Side-chain replacements in a nanobody designed against ATP synthase subunit delta

The target is the delta subunit of ATP synthase from Lachnospiraceae, or possibly one domain of it: MTQTVINYAKVLYELQIPDEIVMEAETYFQNVPELGDALANPVIPLNEKYAVIEDLFTDQMKNFLKTVCKNGRMRQIREIFDVYQTYSKSQRNILQATLVYVTEPTEEQKEKFKVFLKERYGCRGVELKLLEDRELIGGFVLRAGEREFDWSIRGRIKQLEQKLIRR

The starting binder is a nanobody (VHH) of 115 residues: QVQLQESGGGLVQAGGSLRLSCAASGSISITIDVTWYRQAPGKQREWVATMDFLDRTYYASSVEGRFTLSRDNAKNTVYLQMNSLKPEDTAVYYCNLETVRSEYWGQGTQVTVSS

Modelled complex:
């Protein structure tokens, strides 16, 4: 991984393109390896490379890809995307969490758990994985990092009663 | 700075009803629990009822079936409807707000139930 690749990945991040649009472009290069080869080929005129980029990619991605192409870095385009993904996650501070349930949570409940985690950990976002556990008597258990938060019905009643004991 | 404002206390005859309010104002982090406690003179503080951030409600056995929690999200207010009041319900009622970052207490509101 070169400093040039890192610099292009940082520029891509700074453009503030929605991540799903960046991932779509990355997937296209993964699925059509001939595209990267053609755009990297010095024999092909730059205007023809630009025409291909115009036809295949969104306005938000076109200018970045043209710049990579003009500067002769298309052979590294997949590495640039890989570094972008790592850098983007590090900058977003996205927490991974699991919500264990018996009764599937509503969208409102899922958002409440995400907001709780964002406030608790100071992260910018949460990726919430759902896991059904028929052994859970009722309510929810939330796992994030090395922590487990017990919102089962029995656990909540015990926690609330314990606050009274600490006079 | 979060401020809790309790209201709705007063003097009522046995068998009557009161509705307590707990209104939060100011910049608050996400609320986990809104809890009512009560304390009669010379007695230990007693848990009464809790509403959690998932809108589940929990009641002490001494009040279940008589007291009901509800919430008005637009006003950021939790209500405790107290029906079929008994002299043993006489106490200062405290609202407790637990957030992700901090815990807040109201000043209390007196409920007096005469026979």
């Amino acid at each position: 991984m070169t400093q040039t690749v890192i610099n292009y990945a940082k520029v891509l991040y700074e453009l503030q393109i929605p991540d799903e649009i960046v991932m779509e472009a990355e997937t296209y290069f993964q699925n059509v390896p001939e595209l990267g080869d053609a755009l990297a080929n010095p024999v092909i005129p730059l205007n023809e490379k630009y025409a291909v980029i115009e036809d295949l990619f969104t306005d938000q991605m076109k200018n970045f890809l043209k710049t990579v192409c003009k500067n002769g870095r298309m052979r590294q385009i997949r590495e640039i995307f890989d570094v972008y993904q790592t850098y983007s996650k590090s900058q977003r501070n996205i927490l991974q969490a699991t919500l264990v349930y018996v009764t599937e949570p509503t969208e409102e409940q899922k958002e409440k758990f995400k907001v709780f985690l964002k406030e608790r950990y100071g992260c910018r976002g949460v990726e919430l994985k759902l896991l059904e556990d028929r052994e859970l008597i009722g309510g929810f258990v939330l796992r994030a990092g090395e922590r487990e938060f017990d919102w089962s019905i029995r656990g909540r009643i015990k926690q609330l009663e314990q606050k009274l004991i600490r006079r | 700075q979060v401020q809790l404002q309790e209201s709705g206390g007063g003097l009522v005859q046995a068998g009557g009803s009161l509705r307590l309010s707990c209104a939060a104002s100011g910049s608050i982090s996400i609320t986990i629990d809104v809890t009512w406690y009560r304390q009669a003179p010379g007695k230990q503080r007693e848990w009464v009822a809790t509403m959690d951030f998932l809108d589940r409600t929990y009641y002490a056995s001494s009040v279940e079936g008589r007291f009901t929690l509800s919430r008005d999200n637009a006003k950021n207010t939790v209500y405790l409807q107290m029906n079929s009041l008994k002299p043993e319900d006489t106490a200062v009622y405290y609202c407790n707000l637990e957030t992700v970052r901090s815990e807040y207490w109201g000043q209390g509101t007196q409920v007096t139930v005469s026979s």

Residues are numbered sequentially along each chain, without an antibody numbering scheme. Every structure and outcome here is a computer prediction, and no binding has been measured.

The site is largely helical. One stretch of the target presents K112, F113, V115, F116, E119 and R120, and another presents R156, L160, K163 and L164. Nearby lie F140, on a strand, and the loop residues W151, R166 and R167. The surface thus mixes hydrophobic side chains with charged ones, most of them positive.

In the starting model, the binder's CDR1 rests on the first stretch through I30 and I32, while its D33 pairs with target R156. CDR2 lays F53 and L54 against the target's aromatic residues, CDR3 reaches both E119 and K163, and framework residues Y37 and W47 cover L164. Each trial alters the best design so far, called the template, and is compared with it.

1. With the replacements D52E, F53Y and V100A together, predicted affinity falls. In the template, binder D52 only grazes target R156, F53 lies against K112, F113 and W151, and V100 rests on F116, E119 and R120. The variant cannot be placed reliably, so its contacts are unknown. A hydroxyl added in hydrophobic surroundings or the smaller surface of alanine could be costly, but the three effects cannot be separated. The template is kept.

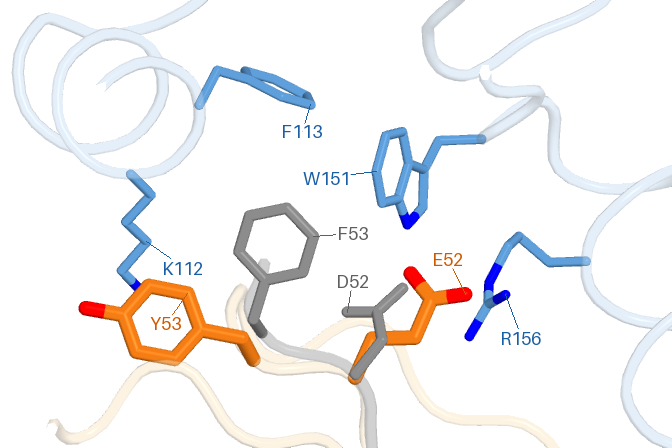
F53Y and D52E laid onto the earlier pose near target K112, F113, W151 and R156, with old side chains gray, new ones orange and target residues blue. Here and below, any dashes link polar atoms that lie close in one sampled model; the text goes by what most predictions agree on, which may be fewer bonds.

2. R101K, in CDR3, leaves predicted affinity about level. The binder's arginine forms a salt bridge with target E119, whereas the lysine keeps the charge but hardly reaches that residue. This suggests that the bridge contributes little, as is common for ion pairs exposed to water. R101 stays.

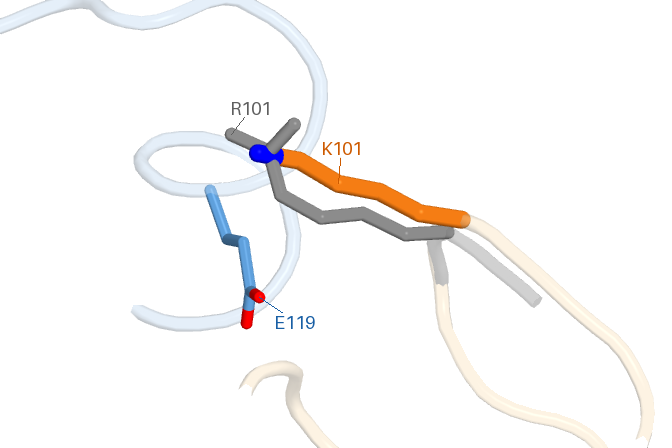
R101K beside target E119.

3. The CDR2 replacement L54A underperforms in silico. The binder's leucine fits against target K112, F113 and F140, and with alanine the model finds no dependable binding arrangement. A methyl group probably cannot cover the aromatic patch that the branched leucine side chain fills. L54 is retained.

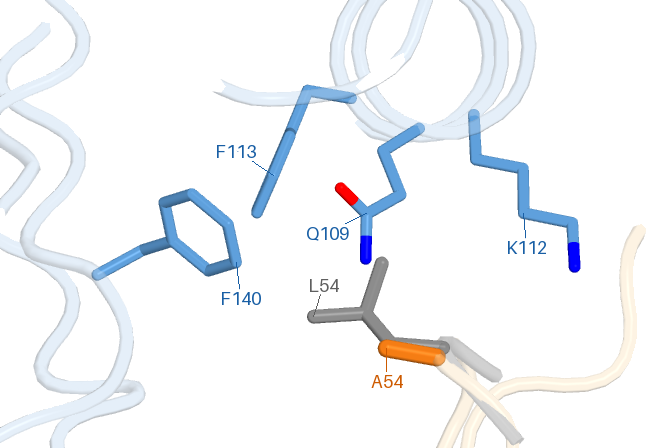
L54A laid onto the earlier pose, with target Q109, K112, F113 and F140.

4. T50S and R56W, both in CDR2, come out ahead in the prediction. Binder R56 donates a hydrogen bond to the backbone of target W151, but it also holds a positive charge close to R156. Tryptophan removes that repulsion and spreads its ring over G139, F140, W151 and R156. Meanwhile, S50 only brushes L160 and K163, where threonine sat against L160.

The pose also shifts. Binder T31 now meets target V115 and F116 and hydrogen bonds to E119, while the contacts of I30 with E119, I32 with F116 and D33 with R156 are lost. The tryptophan offers the readier explanation for the gain, although neither replacement is tested alone. Both pass into the new template.

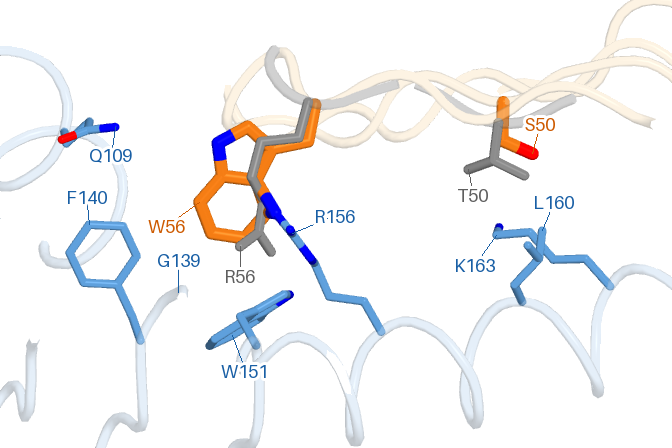
R56W and T50S among target G139, F140, W151, R156, L160 and K163.

5. Predicted affinity falls sharply with S29W and V100F. In the template, S29 of CDR1 hydrogen bonds to target E119, and V100 of CDR3 nestles against F116, E119 and R120. No convincing complex emerges for the variant. Two large rings on the same stretch of helix may crowd it, though either one could be responsible. Neither is adopted.

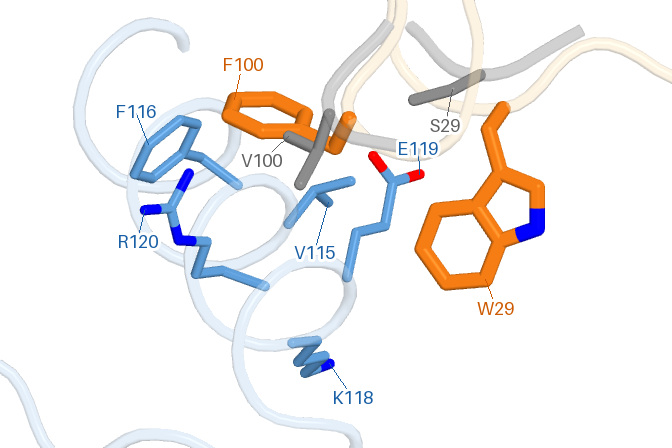
V100F and S29W laid onto the earlier pose, with target V115, F116, E119 and R120.

6. The pair T31E and E98F comes out far behind in the prediction. Binder T31 lies on target V115 and F116 and hydrogen bonds to E119, while E98 in CDR3 forms a salt bridge with K163. The variant's position on the target is uncertain. Glutamate at 31 would plausibly be repelled by E119, and phenylalanine at 98 cannot pair with a lysine's charge, so both are suspect. The template stands.

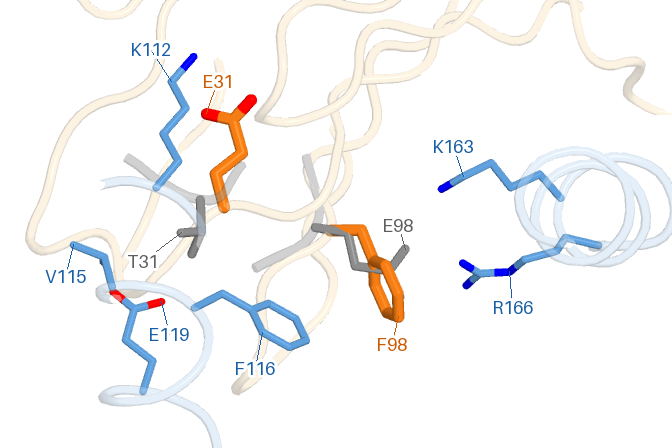
T31E and E98F laid onto the earlier pose, with target V115, F116, E119 and K163.

7. Three CDR2 replacements, D52N, W56M and Y58D, together underperform in silico. Methionine at 56 keeps the contact with target R156 but gives up G139, F140 and W151. Aspartate at 58 finds no lasting partner, whereas tyrosine lay against R156 and L160. Position 52 is marginal with either residue, and a hydrogen bond from framework Q44 to target R167 disappears. The likely cause is a loss of buried surface, which cannot be assigned to one replacement. All three are dropped.

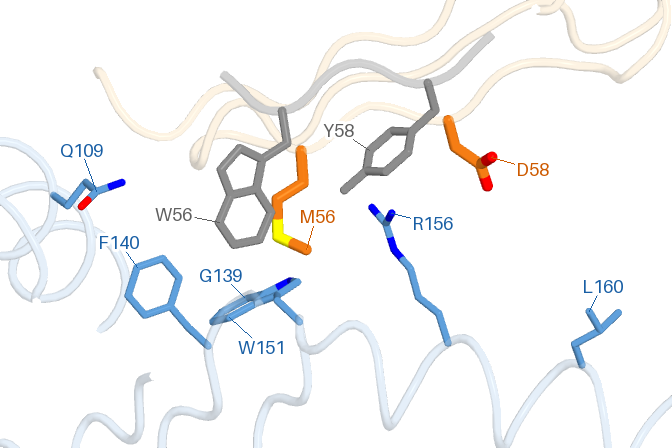
W56M and Y58D near target G139, F140, W151, R156 and L160.

8. E98L alone lowers predicted affinity steeply. Leucine cannot make the salt bridge from binder E98 to target K163, and the model no longer settles on a pose. Here the effect of position 98 is isolated. Together with the phenylalanine variant of trial 6, it suggests that a hydrophobic residue is a poor substitute for the acid beside this lysine. E98 remains.

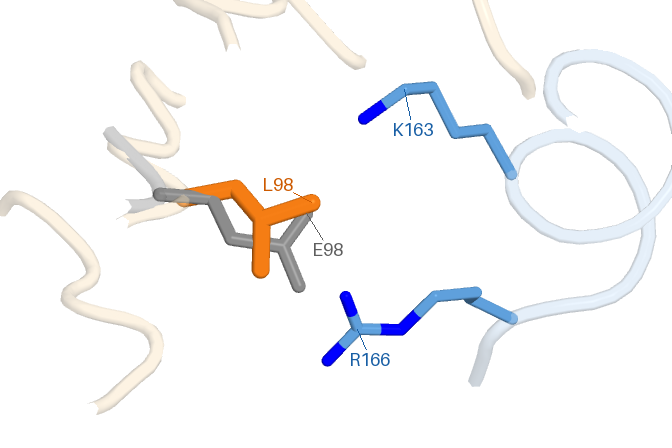
E98L laid onto the earlier pose, with target K163 and R166.

9. The CDR1 replacement T35I underperforms by a wide margin in silico. The template's threonine hydrogen bonds to target K163, and the isoleucine variant yields no trustworthy complex. Both residues branch at the beta carbon, but isoleucine has an ethyl group in place of the hydroxyl. Lost polarity, added bulk or both may therefore be unwelcome near the lysine. T35 is kept.

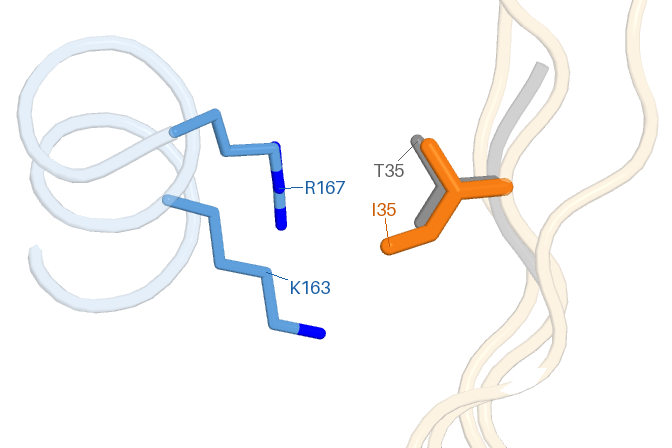
T35I near target K163 and R167.

10. Combining L54D with E103P brings a large fall in predicted affinity. Binder L54 rests on target K112 and F113, and E103 in CDR3 is now paired with R166. The variant's contacts cannot be read with confidence. Aspartate would put a charge against an aromatic surface and, like alanine in trial 3, supply little hydrophobic bulk. Proline would remove the ion pair and constrain the backbone. Either could explain the result, and the template is unchanged.

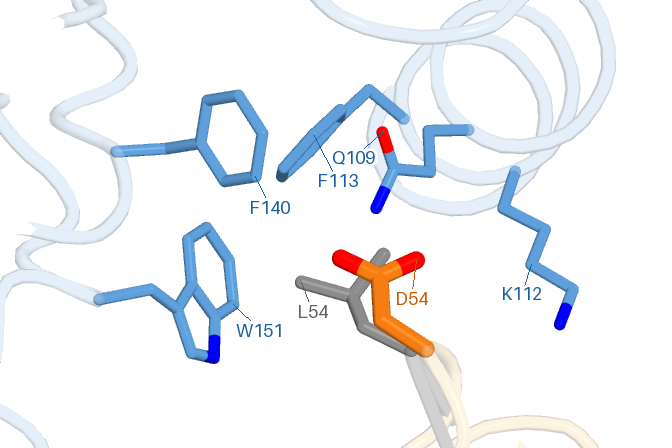
L54D laid onto the earlier pose, with target K112, F113, F140 and W151.

11. Y58E outperforms the template in silico. The CDR2 tyrosine's packing against target R156 and L160 is exchanged for a salt bridge with R156. Glutamate is one methylene longer than aspartate, which may explain why it reaches the arginine when D58 in trial 7 did not, although that variant carried other replacements.

CDR1 adjusts as well. Binder I30 regains target E119 and I32 regains F116, T31 leaves V115 and F116, and S29 touches E119 without its hydrogen bond. The gain may therefore extend beyond the new ion pair. E58 is carried forward.

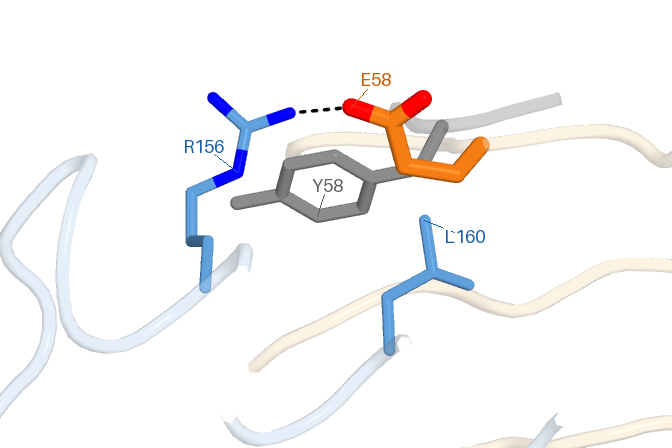
Y58E beside target R156 and L160.

12. With D33V, the design comes out well behind in the prediction. In the present template, this CDR1 aspartate forms a salt bridge with target K163. Valine cannot do so, and no reliable pose is obtained. As at positions 35 and 98, the result suggests that hydrophobic residues are poor partners for this lysine. The template keeps D33.

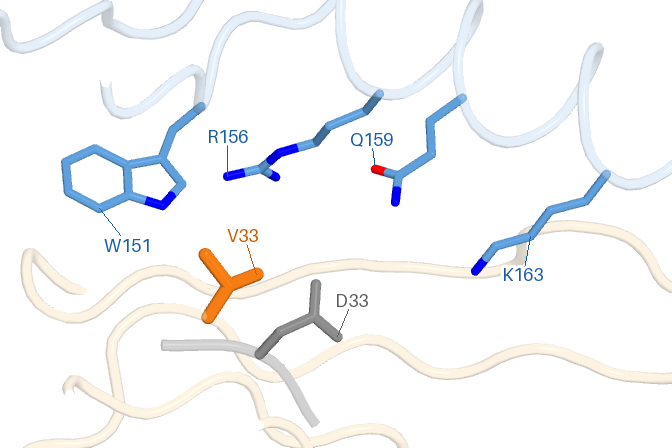
D33V near target W151, R156, Q159 and K163.

13. F53Y, now tried alone, makes predicted affinity fall a long way. The binder's phenylalanine is surrounded by target K112, F113, F116 and W151, and its backbone hydrogen bonds to K112. Tyrosine adds only a hydroxyl, yet the model cannot place the variant with assurance. The pocket probably lacks room or a polar partner for that group, which may also have contributed to the outcome of trial 1. F53 stays.

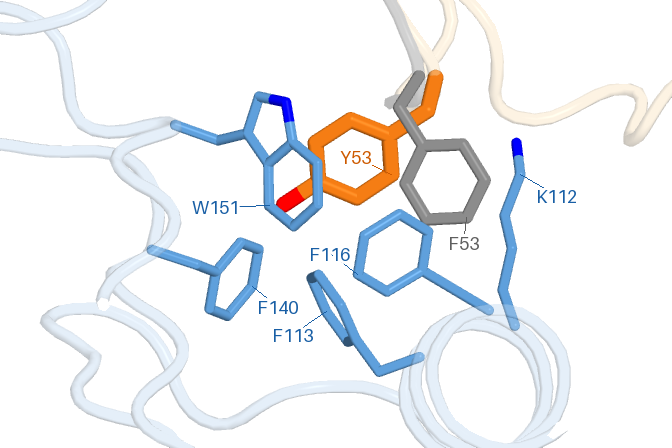
F53Y laid onto the earlier pose, with target K112, F113, F116, F140 and W151.

14. S29I, D33N and D52E jointly underperform in silico, and the deficit is large. In the template, binder S29 touches target E119, D33 pairs with K163, and D52 lies at the fringe of W151 and R156. The variant has no well-defined pose. Asparagine keeps the shape of aspartate without its charge, so the result is consistent with a need for an acid at 33, but the other two replacements may share the blame. None is retained.

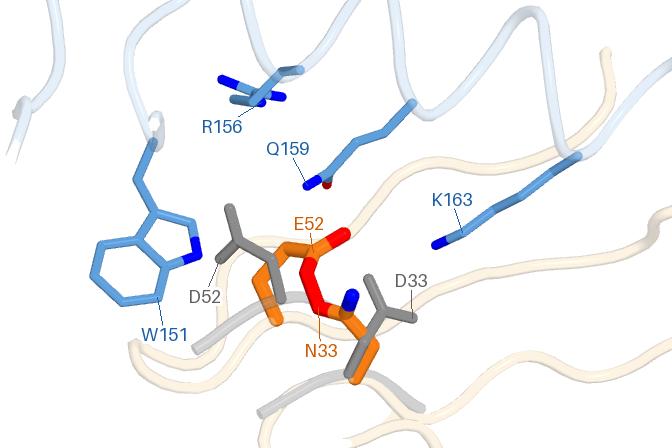
D52E and D33N laid onto the earlier pose, with target W151, R156, Q159 and K163.

15. With I28T, I30F and D33E, all in CDR1, predicted affinity rises greatly. Binder I30 contacts target V115 and E119, while phenylalanine extends this to K112 and F116 and adds a backbone hydrogen bond to E119. E33 preserves the salt bridge with K163, and T28 just reaches E119, where isoleucine made no consistent contact. Elsewhere, S29 recovers its hydrogen bond to E119 and F53 loses touch with F116. The broad coverage by F30 is the most visible change, but the gain belongs to the three replacements as a group. All are kept.

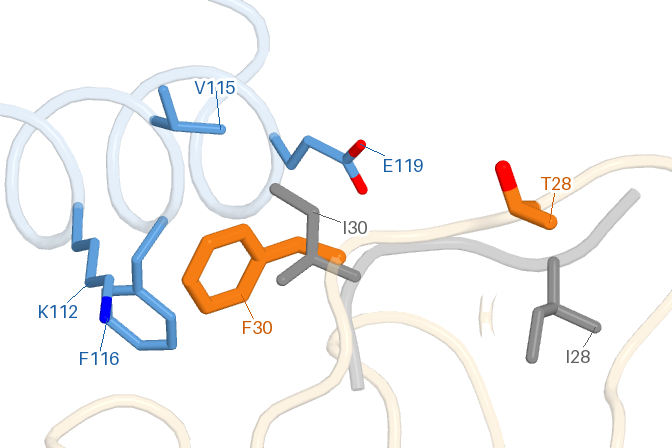
I30F and I28T against target K112, V115, F116 and E119.

The best design overall is that of trial 15, which carries I28T, I30F, D33E, T50S, R56W and Y58E: QVQLQESGGGLVQAGGSLRLSCAASGSTSFTIEVTWYRQAPGKQREWVASMDFLDWTEYASSVEGRFTLSRDNAKNTVYLQMNSLKPEDTAVYYCNLETVRSEYWGQGTQVTVSS

It comes out far ahead of the starting nanobody in the prediction, although its modelled interface is only moderately certain. Some earlier contacts do not persist. Binder D52 now forms the salt bridge with target R156, W56 rests only on R156, and neither E58 nor E98 appears among the main contacts.

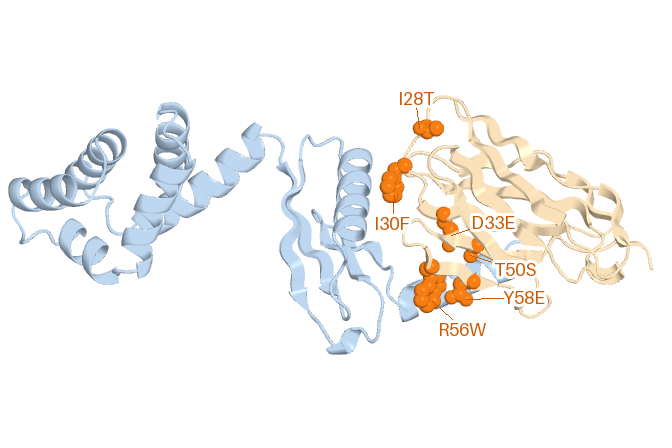
The whole final complex, with the target pale blue, the binder pale orange and the side chains that differ from the start as orange spheres.

For this target, the predictions favor hydrophobic coverage of the aromatic patch. Binder F53 and L54 fit the surface formed by target K112, F113, F140 and W151, and the design fares worse with a hydroxyl at 53 or a shortened side chain at 54. Binder F30, I32 and V100 cover the helix around target F116, with a small polar S29 bonding to E119. Variants that enlarge position 29 or alter V100 all fall behind, though only in combinations. Framework W47 covers target L160, K163 and L164.

Around the target's positive charges, the predictions favor acidic and polar partners. K163 is best served by an acid at binder position 33, threonine at 35 and glutamate at 98, and hydrophobic replacements at these positions are the clearest thing to avoid. Binder E103 supplies an acid for target R166. Near R156, the better designs have glutamate at 58 and keep aspartate at 52, with a large neutral ring at 56 in place of a like-charged arginine.